Substitutions in a minibinder against a DUF2513 domain-containing protein

A loop phenylalanine marked the site on the target, a DUF2513 domain-containing protein from Oscillospiraceae, and two helices of an 80-residue minibinder were gathered around its ring. All structures and binding outcomes here were predicted by a model, not measured.

Target sequence: MKLNPDCIRDILMECEDKCAPYKNTVFRFQEQFIRGENKYSWDETIYHLKQCEMNGFFSRISHDFAGAYRVIDITPKAHEFLANIRNDNVWIKTKDMASKVGSFSLDVLKSCASAVISGIIKSRFGI

Starting binder: SSEEEKAEVEKQHIKITAKRIKAKARKMRKGEPTKEELDNFVDAAGALLKRAKKFEEDPEIRKIYKELMKLYKEFKKMQQ

Backbone model:
Amino acid sequence: MKLNPDCIRDILMECEDKCAPYKNTVFRFQEQFIRGENKYSWDETIYHLKQCEMNGFFSRISHDFAGAYRVIDITPKAHEFLANIRNDNVWIKTKDMASKVGSFSLDVLKSCASAVISGIIKSRFGI
Amino acid sequence: SSEEEKAEVEKQHIKITAKRIKAKARKMRKGEPTKEELDNFVDAAGALLKRAKKFEEDPEIRKIYKELMKLYKEFKKMQQ
Repeated sequence: MKLNPDCIRDILMECEDKCAPYKNTVFRFQEQFIRGENKYSWDETIYHLKQCEMNGFFSRISHDFAGAYRVIDITPKAHEFLANIRNDNVWIKTKDMASKVGSFSLDVLKSCASAVISGIIKSRFGI
Repeated sequence: SSEEEKAEVEKQHIKITAKRIKAKARKMRKGEPTKEELDNFVDAAGALLKRAKKFEEDPEIRKIYKELMKLYKEFKKMQQ
């Protein structure tokens, strides 16, 4: 399955909304999550949950006895990533730049987001 | 049809998940569950109850619903 960076962002934002002390984010079989409503199949959701885990975005994720995926919290790495790409305009430009580079890897997306933000600062402040 | 196939997949998953929940309940009764185990059980049982209610016309699913409700109430009390 091809990596969909929008699914990664939506999953991380869902977890940011829901994860708290004594609360986790739960992804259940064939249930749409709020930020992914009408966007992703269950297979696409579990694929990108595993991609988030592999990229160090989750402090802990478990596949429980009932088949649900439970995200305990997101990492400082994930929070840093979200801080850069939460804005839709930044995100659109970030994805466009990453596409031209030919990679949607986390490292490339982070570098592109930083470059997009720097360009906005330069444009607004003439630096 | 595609709708009938989706409903059948959902019913089969409800049945399988109910078996797993019952097995987990038996295990938890024999030991002292952690707070995390108890919370996850109550959440999973509650979620399956909602799914099963959509198929009340199916006698097997209706039986599962009644059994799950008993387990849910039992472990909900332990959660307090």

That phenylalanine, target F65, lay against R20, I21 and K24 of binder helix 1 and F41 and A44 of helix 2. Nearby, binder H13 rested on target F29, and binder D43 paired with target R28 and R70. Each design was built from and compared with the reference, meaning the best binder up to that point.

1. K24T/N40Y/A47D changed both helices. K24 had leaned on target F65, N40 had lain against target R70 and hydrogen-bonded to it through its own backbone, and A47 had touched target R28. The predicted outcome was a greatly destabilized complex. No reliable pose emerged, so the loss could not be traced to one substitution.

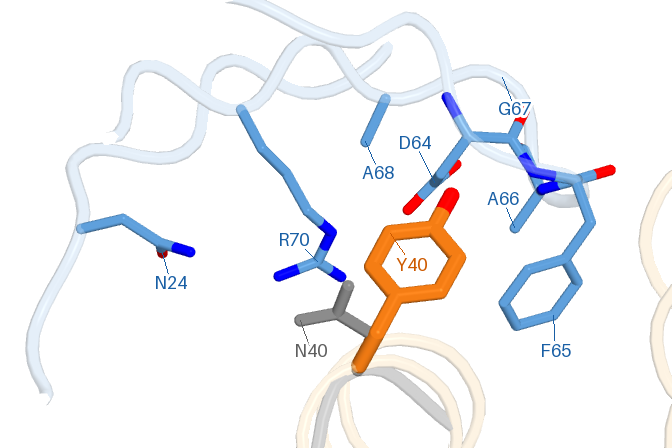
N40Y laid onto the reference pose near target D64, F65 and R70, with the old side chain gray, the new one orange and target residues blue. Here and below, any dashes link polar atoms that lie close in one sampled model; the text counts only contacts that most of the models share.

2. F41L/D43E/R51E altered helix 2, where F41 had contacted target F65, D43 had bridged target R28 and R70, and R51 had grazed target F29. Compared with the reference, this design was predicted to reduce affinity sharply. The binder could not be placed with confidence, which left the contribution of each change unclear.

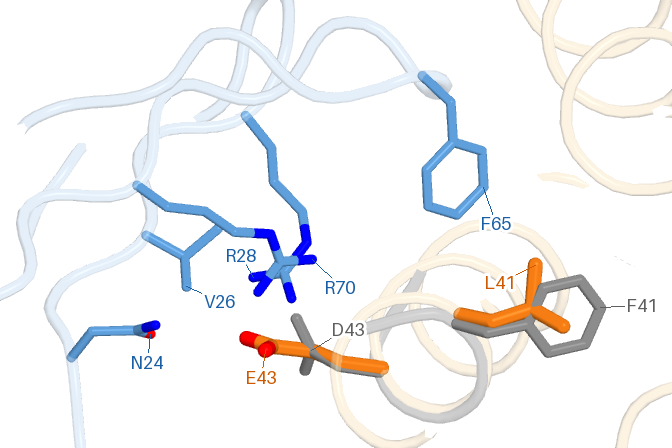
D43E and F41L overlaid on the reference pose, with target R28, F65 and R70.

3. D43S replaced only the aspartate that had formed salt bridges with target R28 and R70. In this mutant, computed binding was greatly diminished, and no dependable pose remained. Serine is short and neutral, so the result suggested that the paired arginines needed a negative charge facing them.

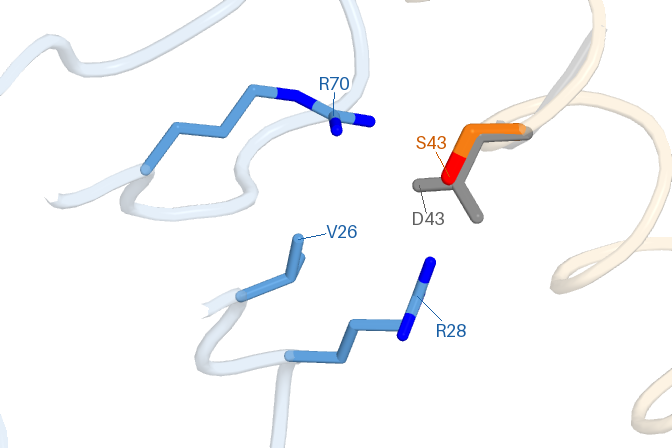
D43S overlaid on the reference pose, with target V26, R28 and R70.

4. E10D/E36A/D43E changed three acids: E10 had brushed target F29, E36 had paired with target R60, and D43 with target R28 and R70. In the model, the set appeared to have little effect on binding, and it was not kept. E43 held both salt bridges, D10 skimmed target F29 and Q30, and A36 had no lasting contact. Either acid seemed workable at position 43. The bridge to target R60 looked dispensable, although added contacts from binder N40 and R51 may have offset its loss.

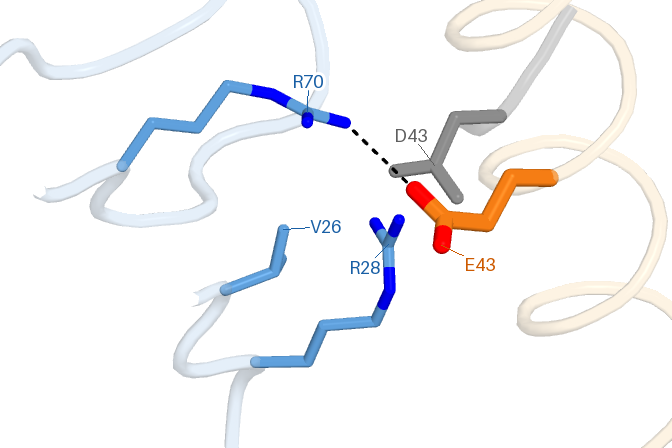
D43E beside target V26, R28 and R70.

5. K24Y/D43Y/R51I removed the charges from residues that had met target F65, the target arginine pair and, faintly, target F29. The short version: likely much worse binding. The model found no trustworthy pose. Losing the carboxylate at position 43 may have been enough, as in design 3, though the other substitutions could have added to the damage.

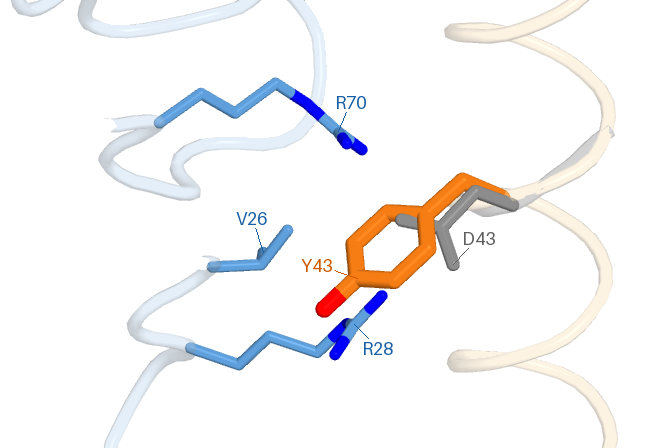
D43Y superimposed on the reference pose, with target V26, R28 and R70.

6. K24E reversed the charge of a helix 1 residue that had rested on target F65. The predicted outcome was a strongly stabilized complex, and this design became the reference. E24 still lay against the ring, while binder V9 gained contact with target F29 and binder R51 hydrogen-bonded to that residue's backbone. E24 formed no salt bridge with the target, so its own contacts did not explain the gain. Less positive charge may have suited a site bearing several arginines.

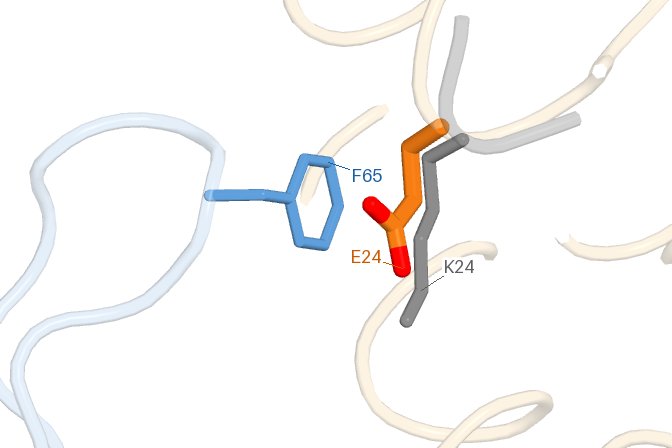
K24E next to target F65.

7. R20T/D43E/A44G shortened R20 and A44, both of which had touched target F65, and lengthened the acid paired with target R28 and R70. Relative to the reference, it was predicted to lower affinity greatly, with no credible pose. Because D43E had been tolerated in design 4, suspicion fell on the other two substitutions. Both removed packing surface, and glycine also tends to weaken helices.

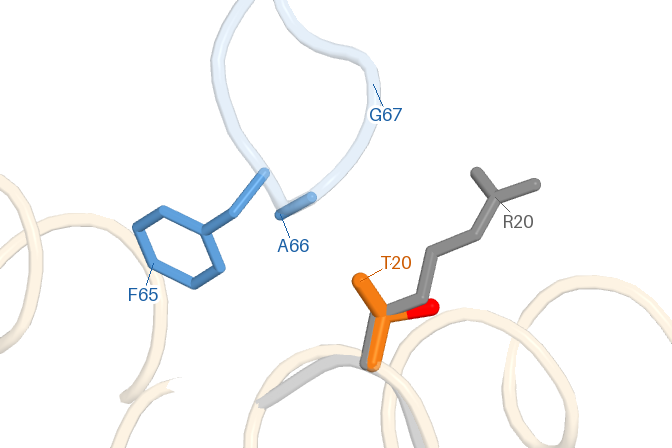
R20T laid onto the reference pose, with target F65, A66 and G67.

8. N40I put a branched hydrophobic residue in place of the helix 2 asparagine that had contacted target R70 and made a backbone hydrogen bond to it. Modelled binding of this mutant was much diminished. I40 settled against target D64, F65 and R70, but the hydrogen bond disappeared, as did the links from binder V9 and R51 to target F29. The new packing may have shifted the binder away from that loop.

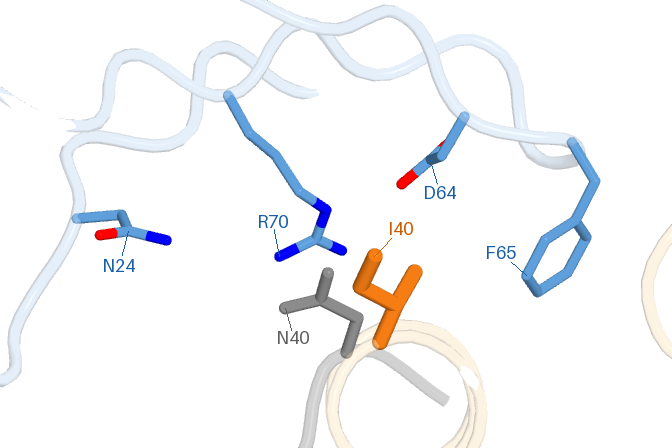
N40I among target N24, D64, F65 and R70.

9. Q12R/H13N/N40I combined the same substitution opposite target R70 with two in helix 1, where Q12 had lacked a stable contact and H13 had rested on target F29. The combination appeared to improve predicted binding and was carried forward. I40 packed as in design 8, N13 met target Q30, and R12 had no steady partner. Binder I16 and R20 reached target F29, and R20 hydrogen-bonded to the backbone of target A66, while binder V9 and T17 lost their packing. The effect of I40 apparently depended on helix 1, though no single substitution could be credited.

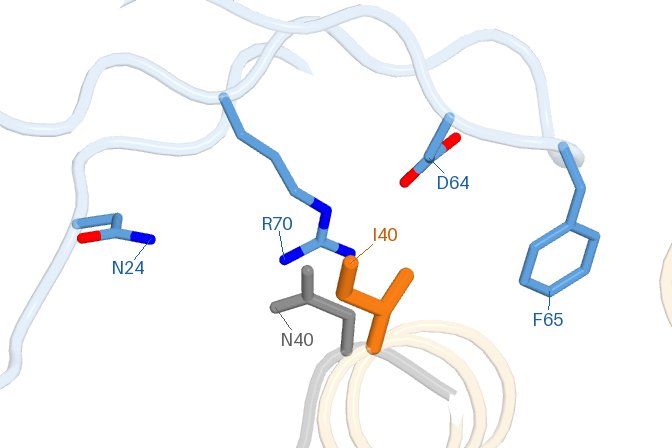
N40I in the triple mutant, with target N24, D64, F65 and R70.

10. T17V/R20I/A44Y replaced T17, which had only grazed target F29 and A66, R20, which had packed against both and bonded to the A66 backbone, and A44, which had touched target F65. In short, the prediction was far worse binding. No pose was well defined. Isoleucine could not supply arginine's side-chain hydrogen bond, and tyrosine may have been too large for the alanine's space.

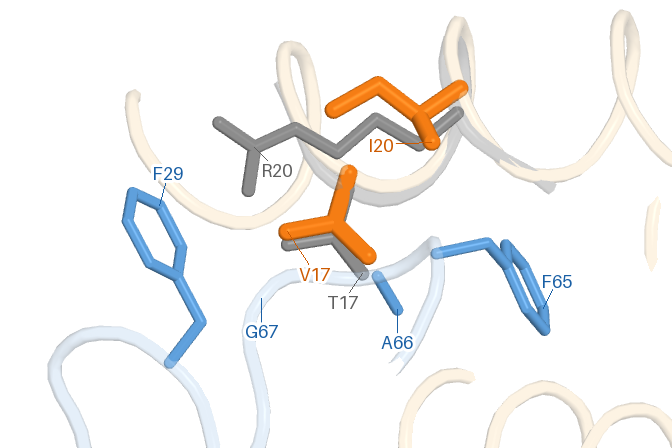
R20I and T17V overlaid on the reference pose, with target F29, F65 and A66.

11. T17L/I21V/M78Q changed T17, in light contact with target F29 and A66, I21, which had lain on target F65, and M78 in helix 3, which had no steady target contact. The computed outcome was a more stable complex, and the design became the reference. L17 packed against target F29 and A66, V21 stayed on target F65, and Q78 remained unengaged; binder I16 lost its packing on target F29. Leucine plausibly filled the space between the two target loops better, but its effect was not isolated.

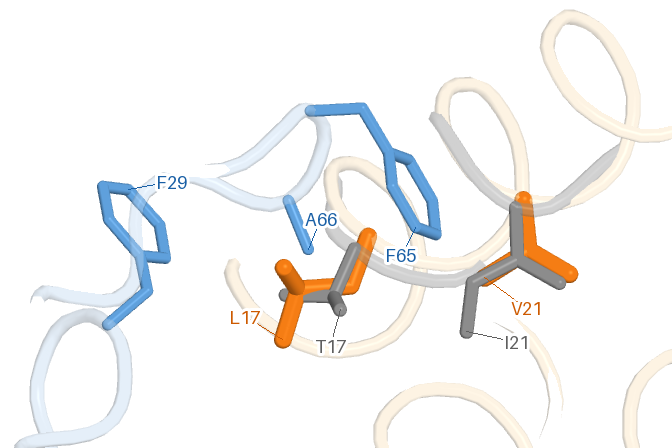
T17L and I21V facing target F29, F65 and A66.

12. N13I/D43W/R51T altered three polar contacts. N13 had touched target Q30, D43 had bridged target R28 and R70, and R51 had bonded to the backbone of target F29 and by now also paired with target E31. Against the reference, the design was predicted to lose much of its affinity. The binder's placement became uncertain, probably because salt bridges were removed at two points on helix 2.

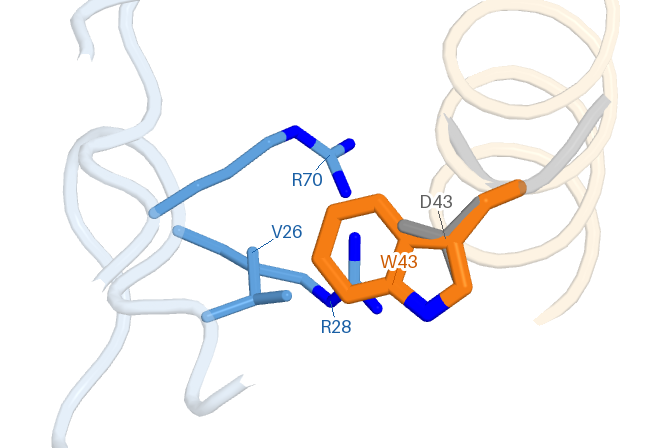
D43W superimposed on the reference pose, with target V26, R28 and R70.

13. E10K reversed the charge of a helix 1 residue that had just reached target Q30. Predicted binding of the mutant was essentially preserved, and the reference stood. K10 made no persistent contact, consistent with a peripheral position where charge mattered little.

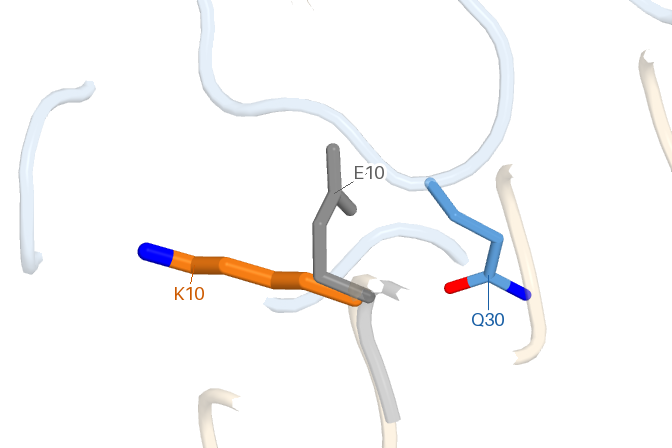
E10K near target Q30.

14. R51E reversed the charge of the arginine that had formed a salt bridge with target E31 and a hydrogen bond to the backbone of target F29. It appeared to impair modelled binding severely. E51 sat close to the like charge of target E31 and had no side-chain donor for the backbone. Repulsion and the lost bonds probably both contributed.

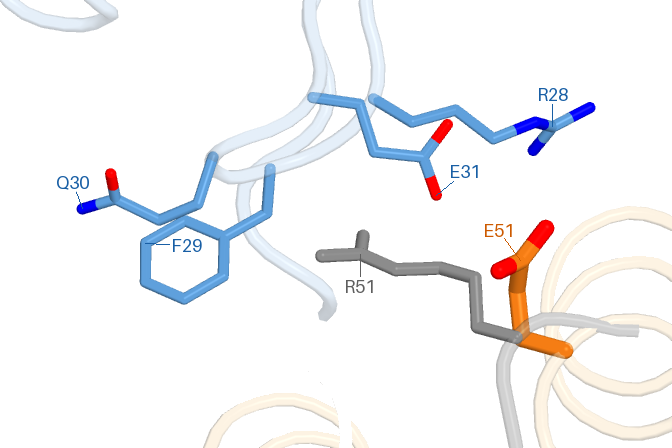
R51E alongside target R28, F29, Q30 and E31.

15. E10P/L17F/A44Y replaced E10, at the edge of target Q30, L17, on target F29 and A66, and A44, on target F65. The short version: much worse binding was expected. No convincing pose was found. Proline could have disrupted helix 1, and either new ring could have crowded the interface. A44Y was shared with design 10 but was never tested alone.

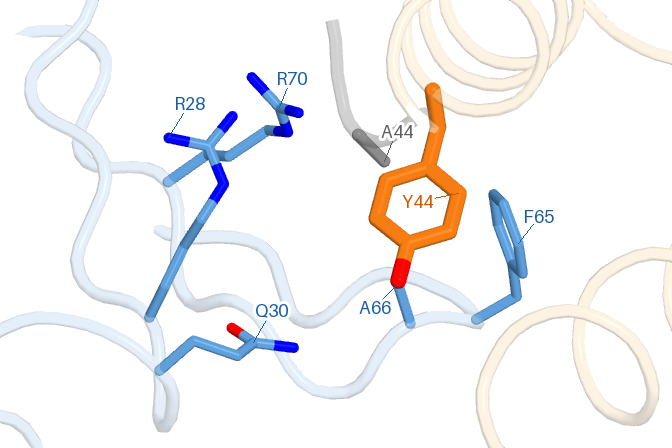
A44Y with target R28, Q30, F65, A66 and R70.

16. I40T introduced a smaller, more polar side chain where isoleucine had contacted target D64, F65 and R70. The predicted outcome was a complex of about the same stability, so I40 was retained. T40 still packed against target D64 and F65, though no longer against R70. Threonine shares isoleucine's branching near the backbone, which may have preserved the packing that mattered.

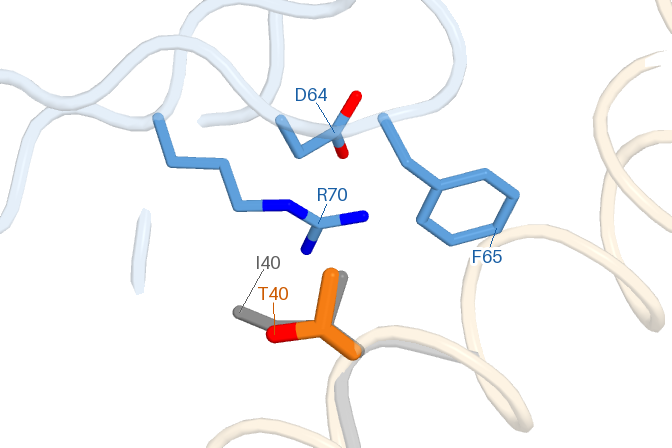
I40T beside target D64, F65 and R70.

The best binder overall was design 11, which carried Q12R/H13N/T17L/I21V/K24E/N40I/M78Q. It was predicted to bind far better than the starting sequence, and its interface was modelled with confidence.

Final binder: SSEEEKAEVEKRNIKILAKRVKAEARKMRKGEPTKEELDIFVDAAGALLKRAKKFEEDPEIRKIYKELMKLYKEFKKQQQ

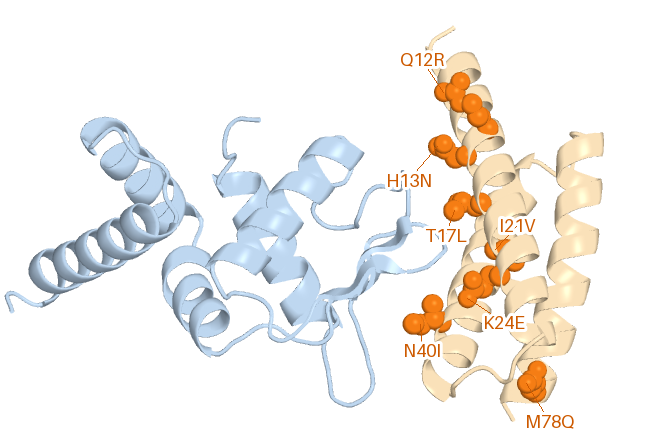
The whole final complex, with the target pale blue, the binder pale orange and side chains that differ from the start as orange spheres.

The predictions favored a binder that enclosed target F65 with V21, E24, I40, F41 and A44. Glutamate was strongly preferred to lysine at position 24, the only gain traced to a single substitution. Position 40 accepted isoleucine or threonine in the final setting, although isoleucine had been harmful without Q12R/H13N. On helix 1, the favored arrangement placed L17 and R20 across target F29 and A66, with the arginine bonding to the A66 backbone and N13 against target Q30.

On helix 2, the predictions favored two complementary charges: an acid at position 43 for target R28 and R70, and arginine at position 51 for target E31 and the F29 backbone. Binder positions 10 and 36 seemed to contribute little. The clearest things to avoid were losing the charge at position 43 and placing an acid at position 51. On the weaker evidence of combined substitutions, the predictions also disfavored replacing binder R20 or exchanging binder A44 for glycine or a bulky aromatic residue.